# Reading the interface between a minibinder and a permease

The starting design is an 87-residue minibinder that rests its second and fourth helices against strands and loops of a Streptomycetaceae permease.

Target sequence, possibly a single domain of the protein: MEDPGPRAVYLLFSEPTRPFGDDPTLDFLVKARGQWVAIETLVRTWDGDGLDTFLSSLAEDFRGWEGSRAWRSLERDLTLSAEHRPGGYVQVTWGIHDRPPSEEWHFETTTVHAAGEEMRNLAAEFRTFLTSTVE

Starting binder sequence: MSYYNPEDLKDLTLEELIRLMMEIPKDDFDYEREQLGLSPEEFVELAKTNKNELKKLMYMAGRKLEYEGLDEVYKKLKARFDEIMNQ

Binder helix 2 faces the target's positively charged Arg72 and Arg76. Helix 4 lies across a mixed target surface, with nonpolar Trp46, Leu74 and Pro101 alongside acidic Asp49 and Glu75. All structures and outcomes here are computed predictions, and real binding may differ.

Each variant is built on and compared with the best design so far, called the template. Mutations are always in the binder.

## Asp28Glu and Tyr31Val

Binder Asp28 forms salt bridges with target Arg72 and Arg76, while Tyr31 rests against the former. What happens when the acid lengthens and the ring becomes a small branched group?

Predicted binding is weaker, and the template stays. The variant has no reliable placement on the target. Valine may be too short to cover the arginine, or glutamate may misplace the charge.

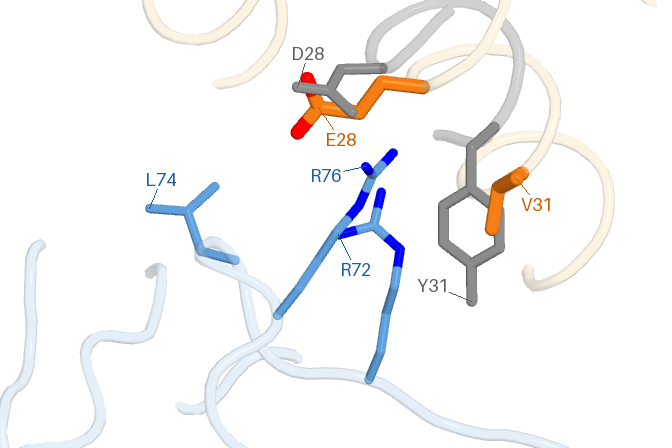
Asp28Glu and Tyr31Val, with old side chains in gray, new ones in orange, and target Arg72, Leu74 and Arg76 in blue. Here and below, any dashes link polar atoms that lie close in one sampled model; the text follows the consensus of the predictions, so the two can differ.

## Tyr59His and Arg63Asn

Binder Tyr59 lies against target Trp46, Leu74 and Glu75 and hydrogen-bonds to that glutamate, which also pairs with binder Arg63. How do smaller polar residues fare here?

They bring a predicted loss, and the binding position becomes uncertain. Histidine offers less packing surface and asparagine lacks the positive charge, so either could be responsible.

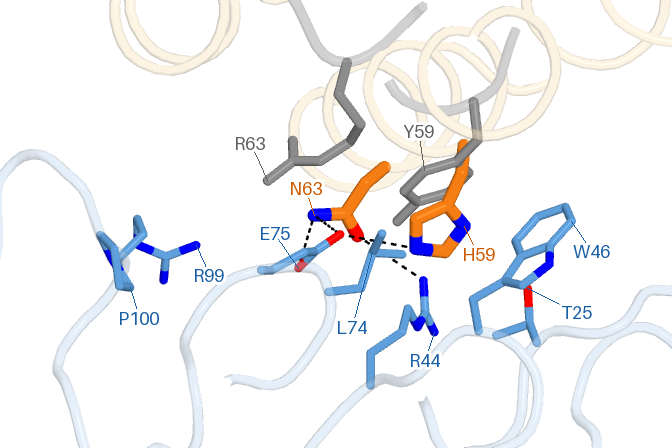
Tyr59His and Arg63Asn near target Arg44, Trp46, Leu74 and Glu75.

## Glu32Asp and Lys56Pro

Binder Glu32 pairs with target Arg72, and binder Lys56 touches target Trp46 while bridging to Asp49. What do a shorter acid and a proline do?

Predicted binding weakens, with no dependable pose. Proline is the likelier cause, since it removes a charge and tends to break helices, though the mutations are not tested separately.

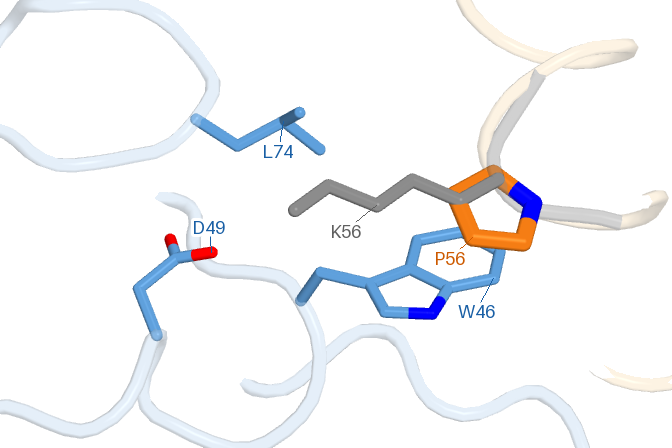
Lys56Pro, overlaid on the template's pose, with target Trp46, Asp49 and Leu74.

## Asp28Leu and Glu32Leu

Both binder acids pair with target Arg72, and Asp28 also reaches target Arg76. How does this patch respond to leucines?

The result is a predicted loss, and the docking is unclear. Leucine cannot form salt bridges, which suggests that nonpolar surface alone is a poor partner for these arginines.

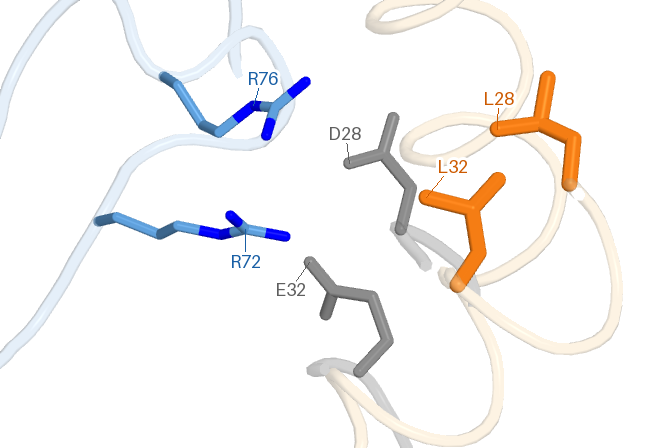
Asp28Leu and Glu32Leu, overlaid on the template's pose, with target Arg72 and Arg76.

## Asp28Glu and Tyr59His

Binder Asp28 engages target Arg72 and Arg76, while binder Tyr59 covers target Trp46, Leu74 and Glu75. What if one remains an acid and the other a ring, but both change size?

Binding is predicted to be weaker, with no trustworthy arrangement to inspect. Each mutation has now lost in different pairings, hinting that exact shape matters at one or both sites.

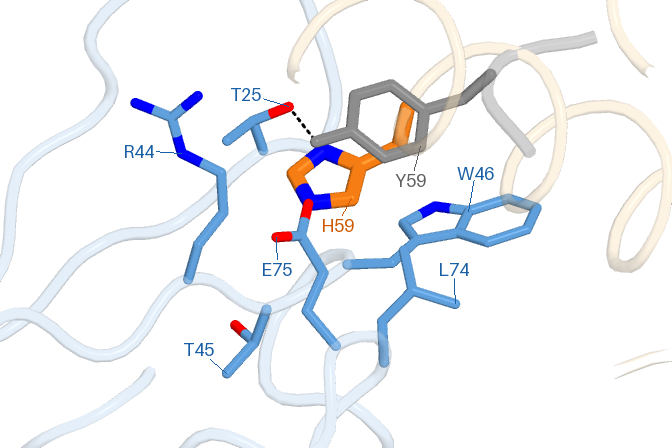
Tyr59His among target Arg44, Trp46, Leu74 and Glu75.

## Lys55Arg and Arg63Glu

Binder Lys55 leans on target Trp46, and binder Arg63 pairs with target Glu75. What follows from keeping the first charge and reversing the second?

A predicted loss follows, so the starting design remains the template. The pose is unresolved, but repulsion between the new acid and target Glu75 is a plausible cause.

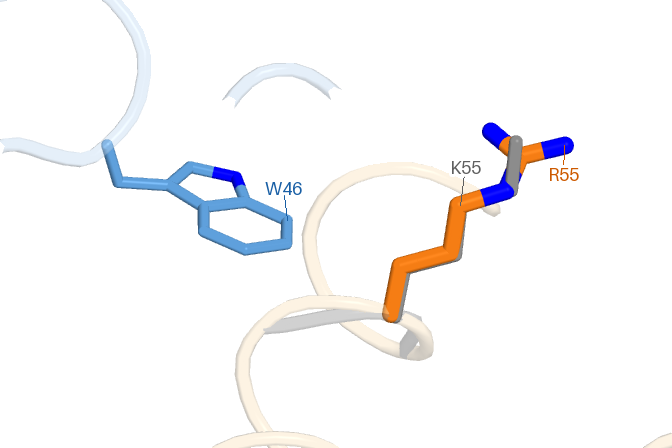
Lys55Arg, overlaid on the template's pose, beside target Trp46.

## Met58Arg and Arg63Tyr

Binder Met58 has no consistent contact with the target, whereas Arg63 has its salt bridge to target Glu75. What comes of adding a charge at 58 and trading one for a ring at 63?

Predicted binding is much stronger, and this variant becomes the template. Binder Arg58 forms a salt bridge with target Asp23. The new tyrosine settles against target Leu74 and Glu75 and hydrogen-bonds to the leucine's backbone, while binder Lys55 gains a hydrogen bond to the backbone of target Asp22. Reaching this acidic loop and adding aromatic packing may both contribute.

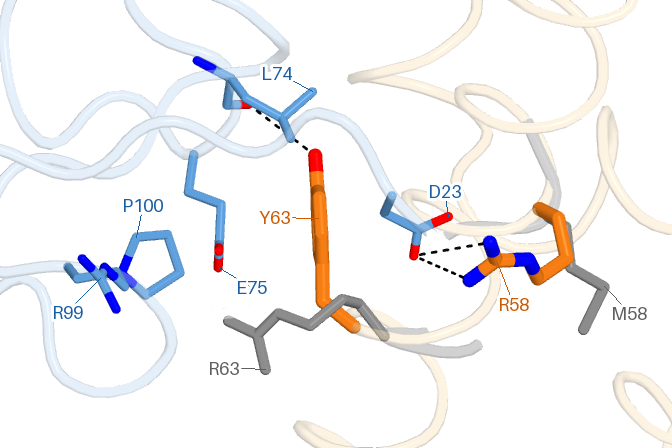
Arg63Tyr and Met58Arg with target Asp23, Leu74 and Glu75.

## Asn52Asp and Arg58Lys

Binder Asn52 hydrogen-bonds to target Trp46, and binder Arg58 now pairs with target Asp23. Are close chemical relatives interchangeable here?

The pair gives a predicted loss and is dropped. The new aspartate only grazes target Trp46, and the lysine finds no lasting partner, perhaps because it lacks arginine's reach and broad charged tip. Binder Lys55, Lys56 and Tyr59 also lose polar links to target Asp22, Asp49 and Arg44, respectively.

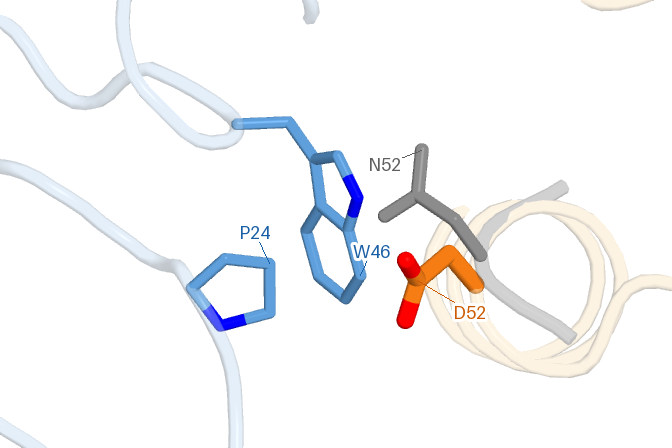
Asn52Asp beside target Pro24 and Trp46.

## Tyr31Arg and Lys56Ser

Binder Tyr31 rests on target Arg72, while binder Lys56 lies along target Trp46 and Leu74 and pairs with Asp49. What happens when helix 2 gains a positive charge and helix 4 gives one up?

Predicted binding is far weaker, and no convincing pose emerges. Arginine may be repelled by the target's own arginines, and serine is probably too short to replace lysine's contacts.

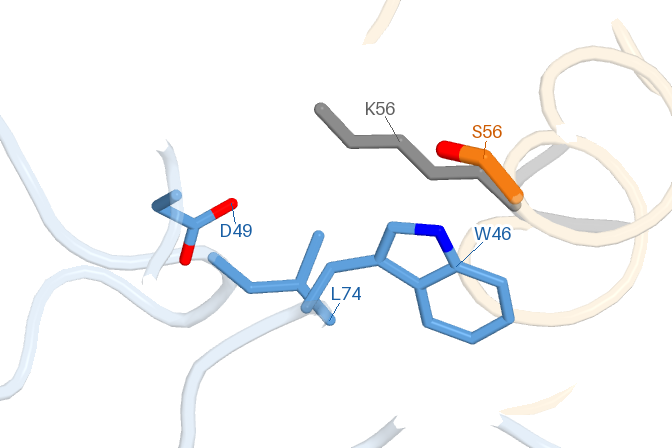
Lys56Ser, overlaid on the template's pose, with target Trp46, Asp49 and Leu74.

## Glu32Asp and Tyr67Phe

In the current template, binder Glu32 has no steady partner. Binder Tyr67 hydrogen-bonds to target Glu75 and touches Pro100 and Pro101. What does trimming both side chains do?

It yields a predicted gain, and both mutations carry forward. Binder Asp32 forms a salt bridge with target Arg72, and the phenylalanine sits against target Pro101 and Ser102. Binder Asp28 and Tyr59 add packing against target Arg76 and Glu75, respectively. The shorter acid may position its charge better, and its presence here supports blaming proline for the earlier loss with Glu32Asp.

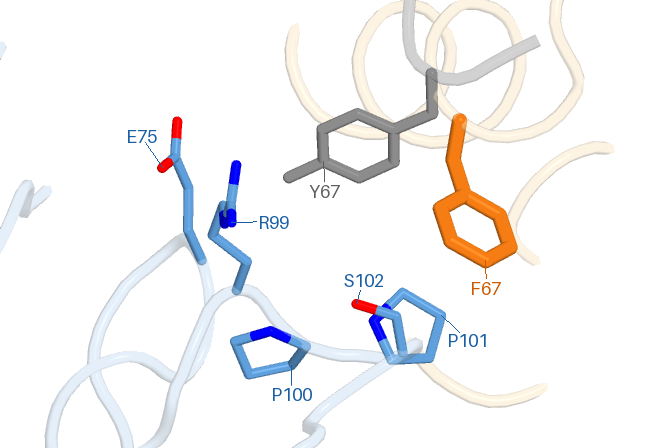
Tyr67Phe near target Glu75, Pro100, Pro101 and Ser102.

## Met60Tyr and Tyr63Val

Binder Met60 only brushes target Leu74. Binder Tyr63 now lies against target Glu75 and hydrogen-bonds to the backbone of Pro100. What if the tyrosine effectively moves from 63 to 60?

The predicted loss is large. Binder Tyr60 does meet target Leu74, but the valine scarcely reaches target Glu75. Binder Asp28 and Phe67 also lose packing against target Arg76 and Ser102, respectively. The new ring apparently cannot make up for the one removed.

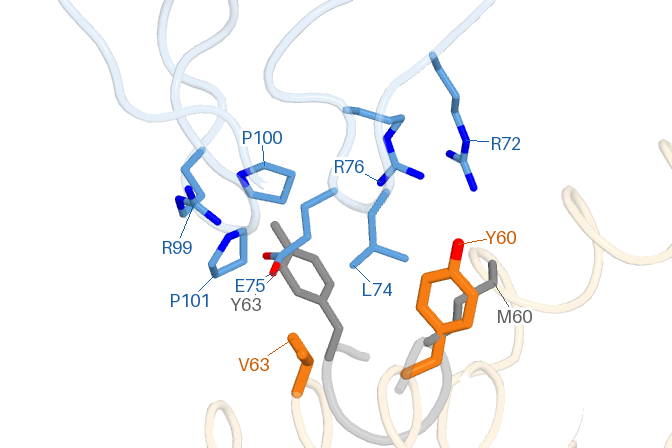
Tyr63Val and Met60Tyr with target Leu74, Glu75 and Pro100.

## Lys56Arg and Lys64Gln

Binder Lys56 spans target Trp46 and Leu74 and pairs with Asp49, while binder Lys64 makes no persistent contact. How do arginine and glutamine compare with these lysines?

Predicted binding is stronger, making this the new template. Arg56 keeps the same partners and Gln64 still has none, so the contacts do not explain the gain.

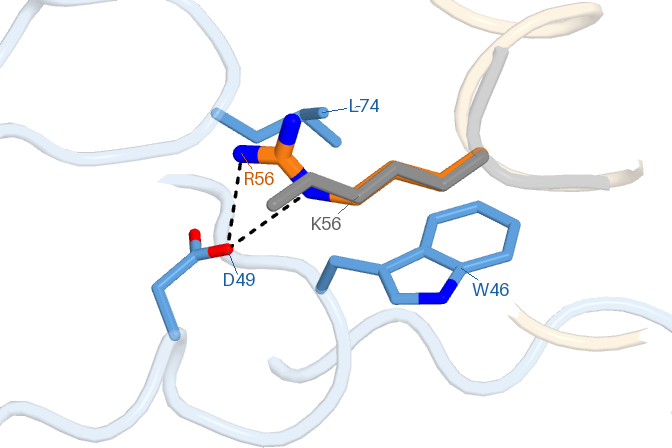
Lys56Arg with target Trp46, Asp49 and Leu74.

## Tyr31Arg and Phe67Thr

Binder Tyr31 and Phe67 rest on target Arg72 and Pro101, respectively. What is the effect of replacing both rings with polar side chains?

Predicted binding becomes much weaker. The threonine loses steady contact, binder Arg31 sits close to target Arg76, and binder Arg56 ends up near target Arg72. Binder Asp28 loses its bonds to target Arg72 and its packing against Arg76. Repulsion between positive charges and lost ring packing probably combine.

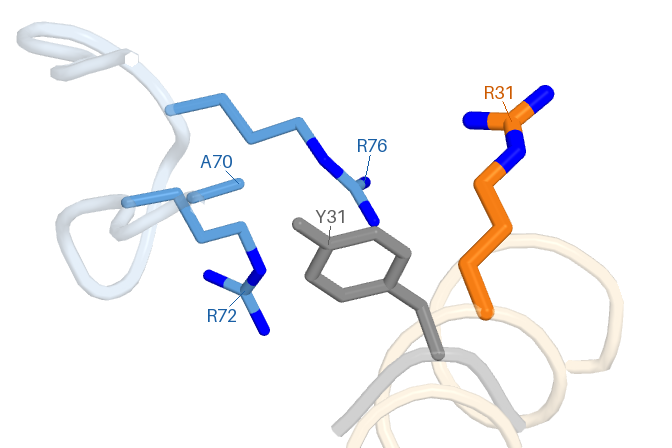
Tyr31Arg near target Ala70, Arg72 and Arg76.

## Asp28Trp and Arg58Ile

Binder Asp28 bridges to target Arg72 and Arg76, and binder Arg58 to target Asp23. How does hydrophobic bulk compare with these charges?

It produces a large predicted loss and leaves the binder's placement in doubt. Removing salt bridges from both helices is a likely reason, and tryptophan may also crowd its site.

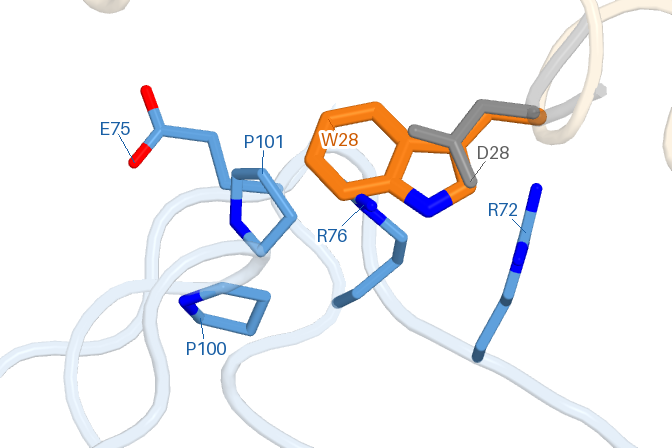
Asp28Trp, overlaid on the template's pose, with target Arg72, Glu75 and Arg76.

## Tyr31Glu and Asp32Gln

Binder Tyr31 and Asp32 both engage target Arg72, through packing and a salt bridge, respectively. What if the negative charge shifts to position 31?

Predicted binding is about unchanged, and the template is retained. The glutamate lies along target Arg72 and pairs with it and Arg76. The glutamine hydrogen-bonds to target Asp49 and touches Arg72 and Leu74. Binder Gln35 exchanges its bond to target Ala70 for contacts with Asp49, Trp71 and Arg72, while binder Asp28 lets go of target Arg76. The new and lost contacts seem to balance.

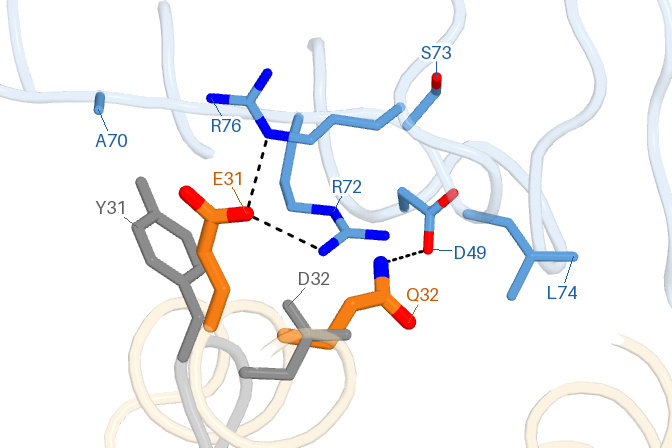
Asp32Gln and Tyr31Glu with target Asp49, Arg72, Leu74 and Arg76.

## Gln35Pro and Tyr59Thr

Binder Gln35 hydrogen-bonds to the backbone of target Ala70. Binder Tyr59 covers target Trp46, Leu74 and Glu75 and hydrogen-bonds to Arg44 and Glu75. What do more compact residues do here?

Binding is predicted to be far weaker, with no credible pose. Proline may distort helix 2, and threonine is unlikely to fill the tyrosine's space.

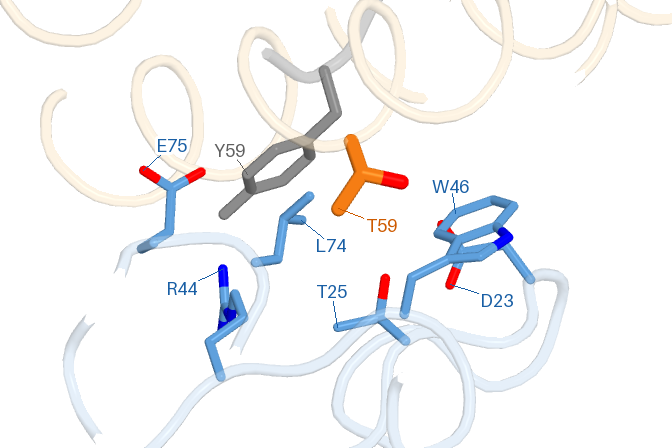
Tyr59Thr among target Arg44, Trp46, Leu74 and Glu75.

## Arg56Ser and Phe67Glu

Binder Arg56 contacts target Trp46, Leu74 and Asp49, and binder Phe67 sits on target Pro101. How do a small hydroxyl group and an acid serve in their places?

The variant suffers a large predicted loss, and its orientation is uncertain. Serine gives up both length and charge, while glutamate is probably a poor match for proline's nonpolar ring.

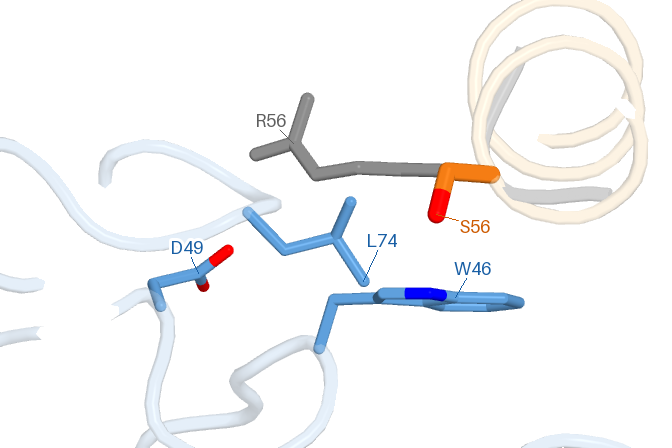
Arg56Ser, overlaid on the template's pose, with target Trp46, Asp49 and Leu74.

## Arg56Met and Phe67Gln

Binder Arg56 combines nonpolar packing with a salt bridge to target Asp49, and binder Phe67 covers target Pro101. What if both replacements are long but neutral?

Predicted binding is again much weaker, without a reliable pose. Methionine could preserve some packing but not the salt bridge, and glutamine lacks an aromatic face. Either change could account for the loss.

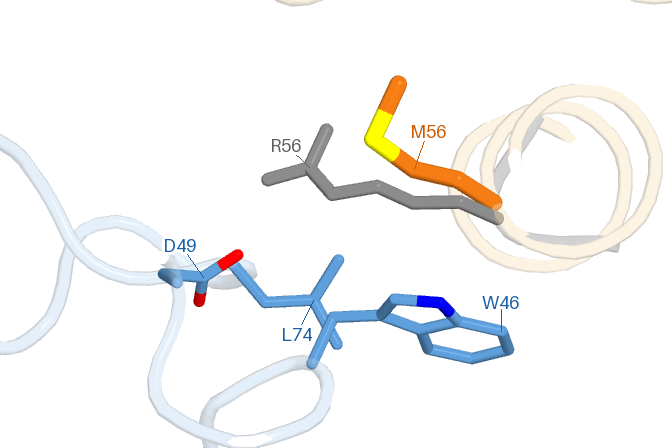
Arg56Met, overlaid on the template's pose, with target Trp46, Asp49 and Leu74.

## What the predictions favor

The best design overall carries Glu32Asp, Lys56Arg, Met58Arg, Arg63Tyr, Lys64Gln and Tyr67Phe. Its predicted binding is much stronger than that of the starting design, and its interface is modelled with confidence.

Final binder sequence: MSYYNPEDLKDLTLEELIRLMMEIPKDDFDYDREQLGLSPEEFVELAKTNKNELKRLRYMAGYQLEFEGLDEVYKKLKARFDEIMNQ

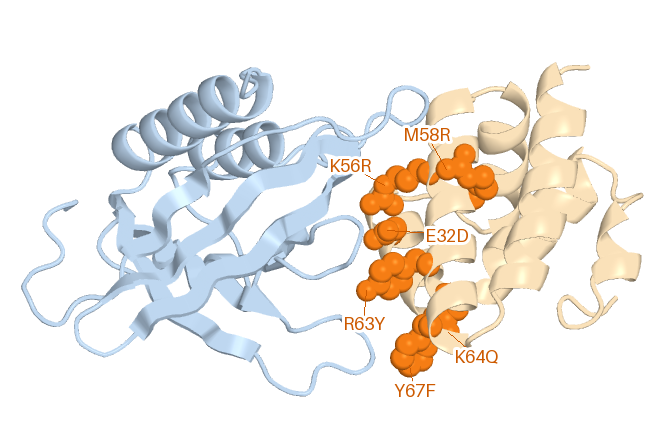
The final complex, with the target in pale blue, the binder in pale orange and side chains that differ from the start as orange spheres.

Because the mutations come in pairs, preferences at single positions are inferences. On binder helix 2, the predictions favor acids facing target Arg72 and Arg76, with aspartates at 28 and 32 around a tyrosine at 31. Glutamate at 31 with glutamine at 32 does about as well. Binder Gln35 adds a hydrogen bond to the target backbone.

On helix 4, they favor long, positive side chains: arginine at 56 to cross target Trp46 and Leu74 and reach Asp49, and lysine at 55 and arginine at 58 for the target loop holding Asp22 and Asp23. Asparagine at 52 supplies a hydrogen bond to target Trp46. Aromatic rings carry the rest, with tyrosines at 59 and 63 packing and hydrogen-bonding around target Glu75, and phenylalanine at 67 against target Pro101.

The predictions argue against prolines in the contacting helices, positive charge at 31, hydrophobic replacements for the salt-bridging residues, a short or uncharged side chain at 56, and giving up the large rings at 59, 63 and 67.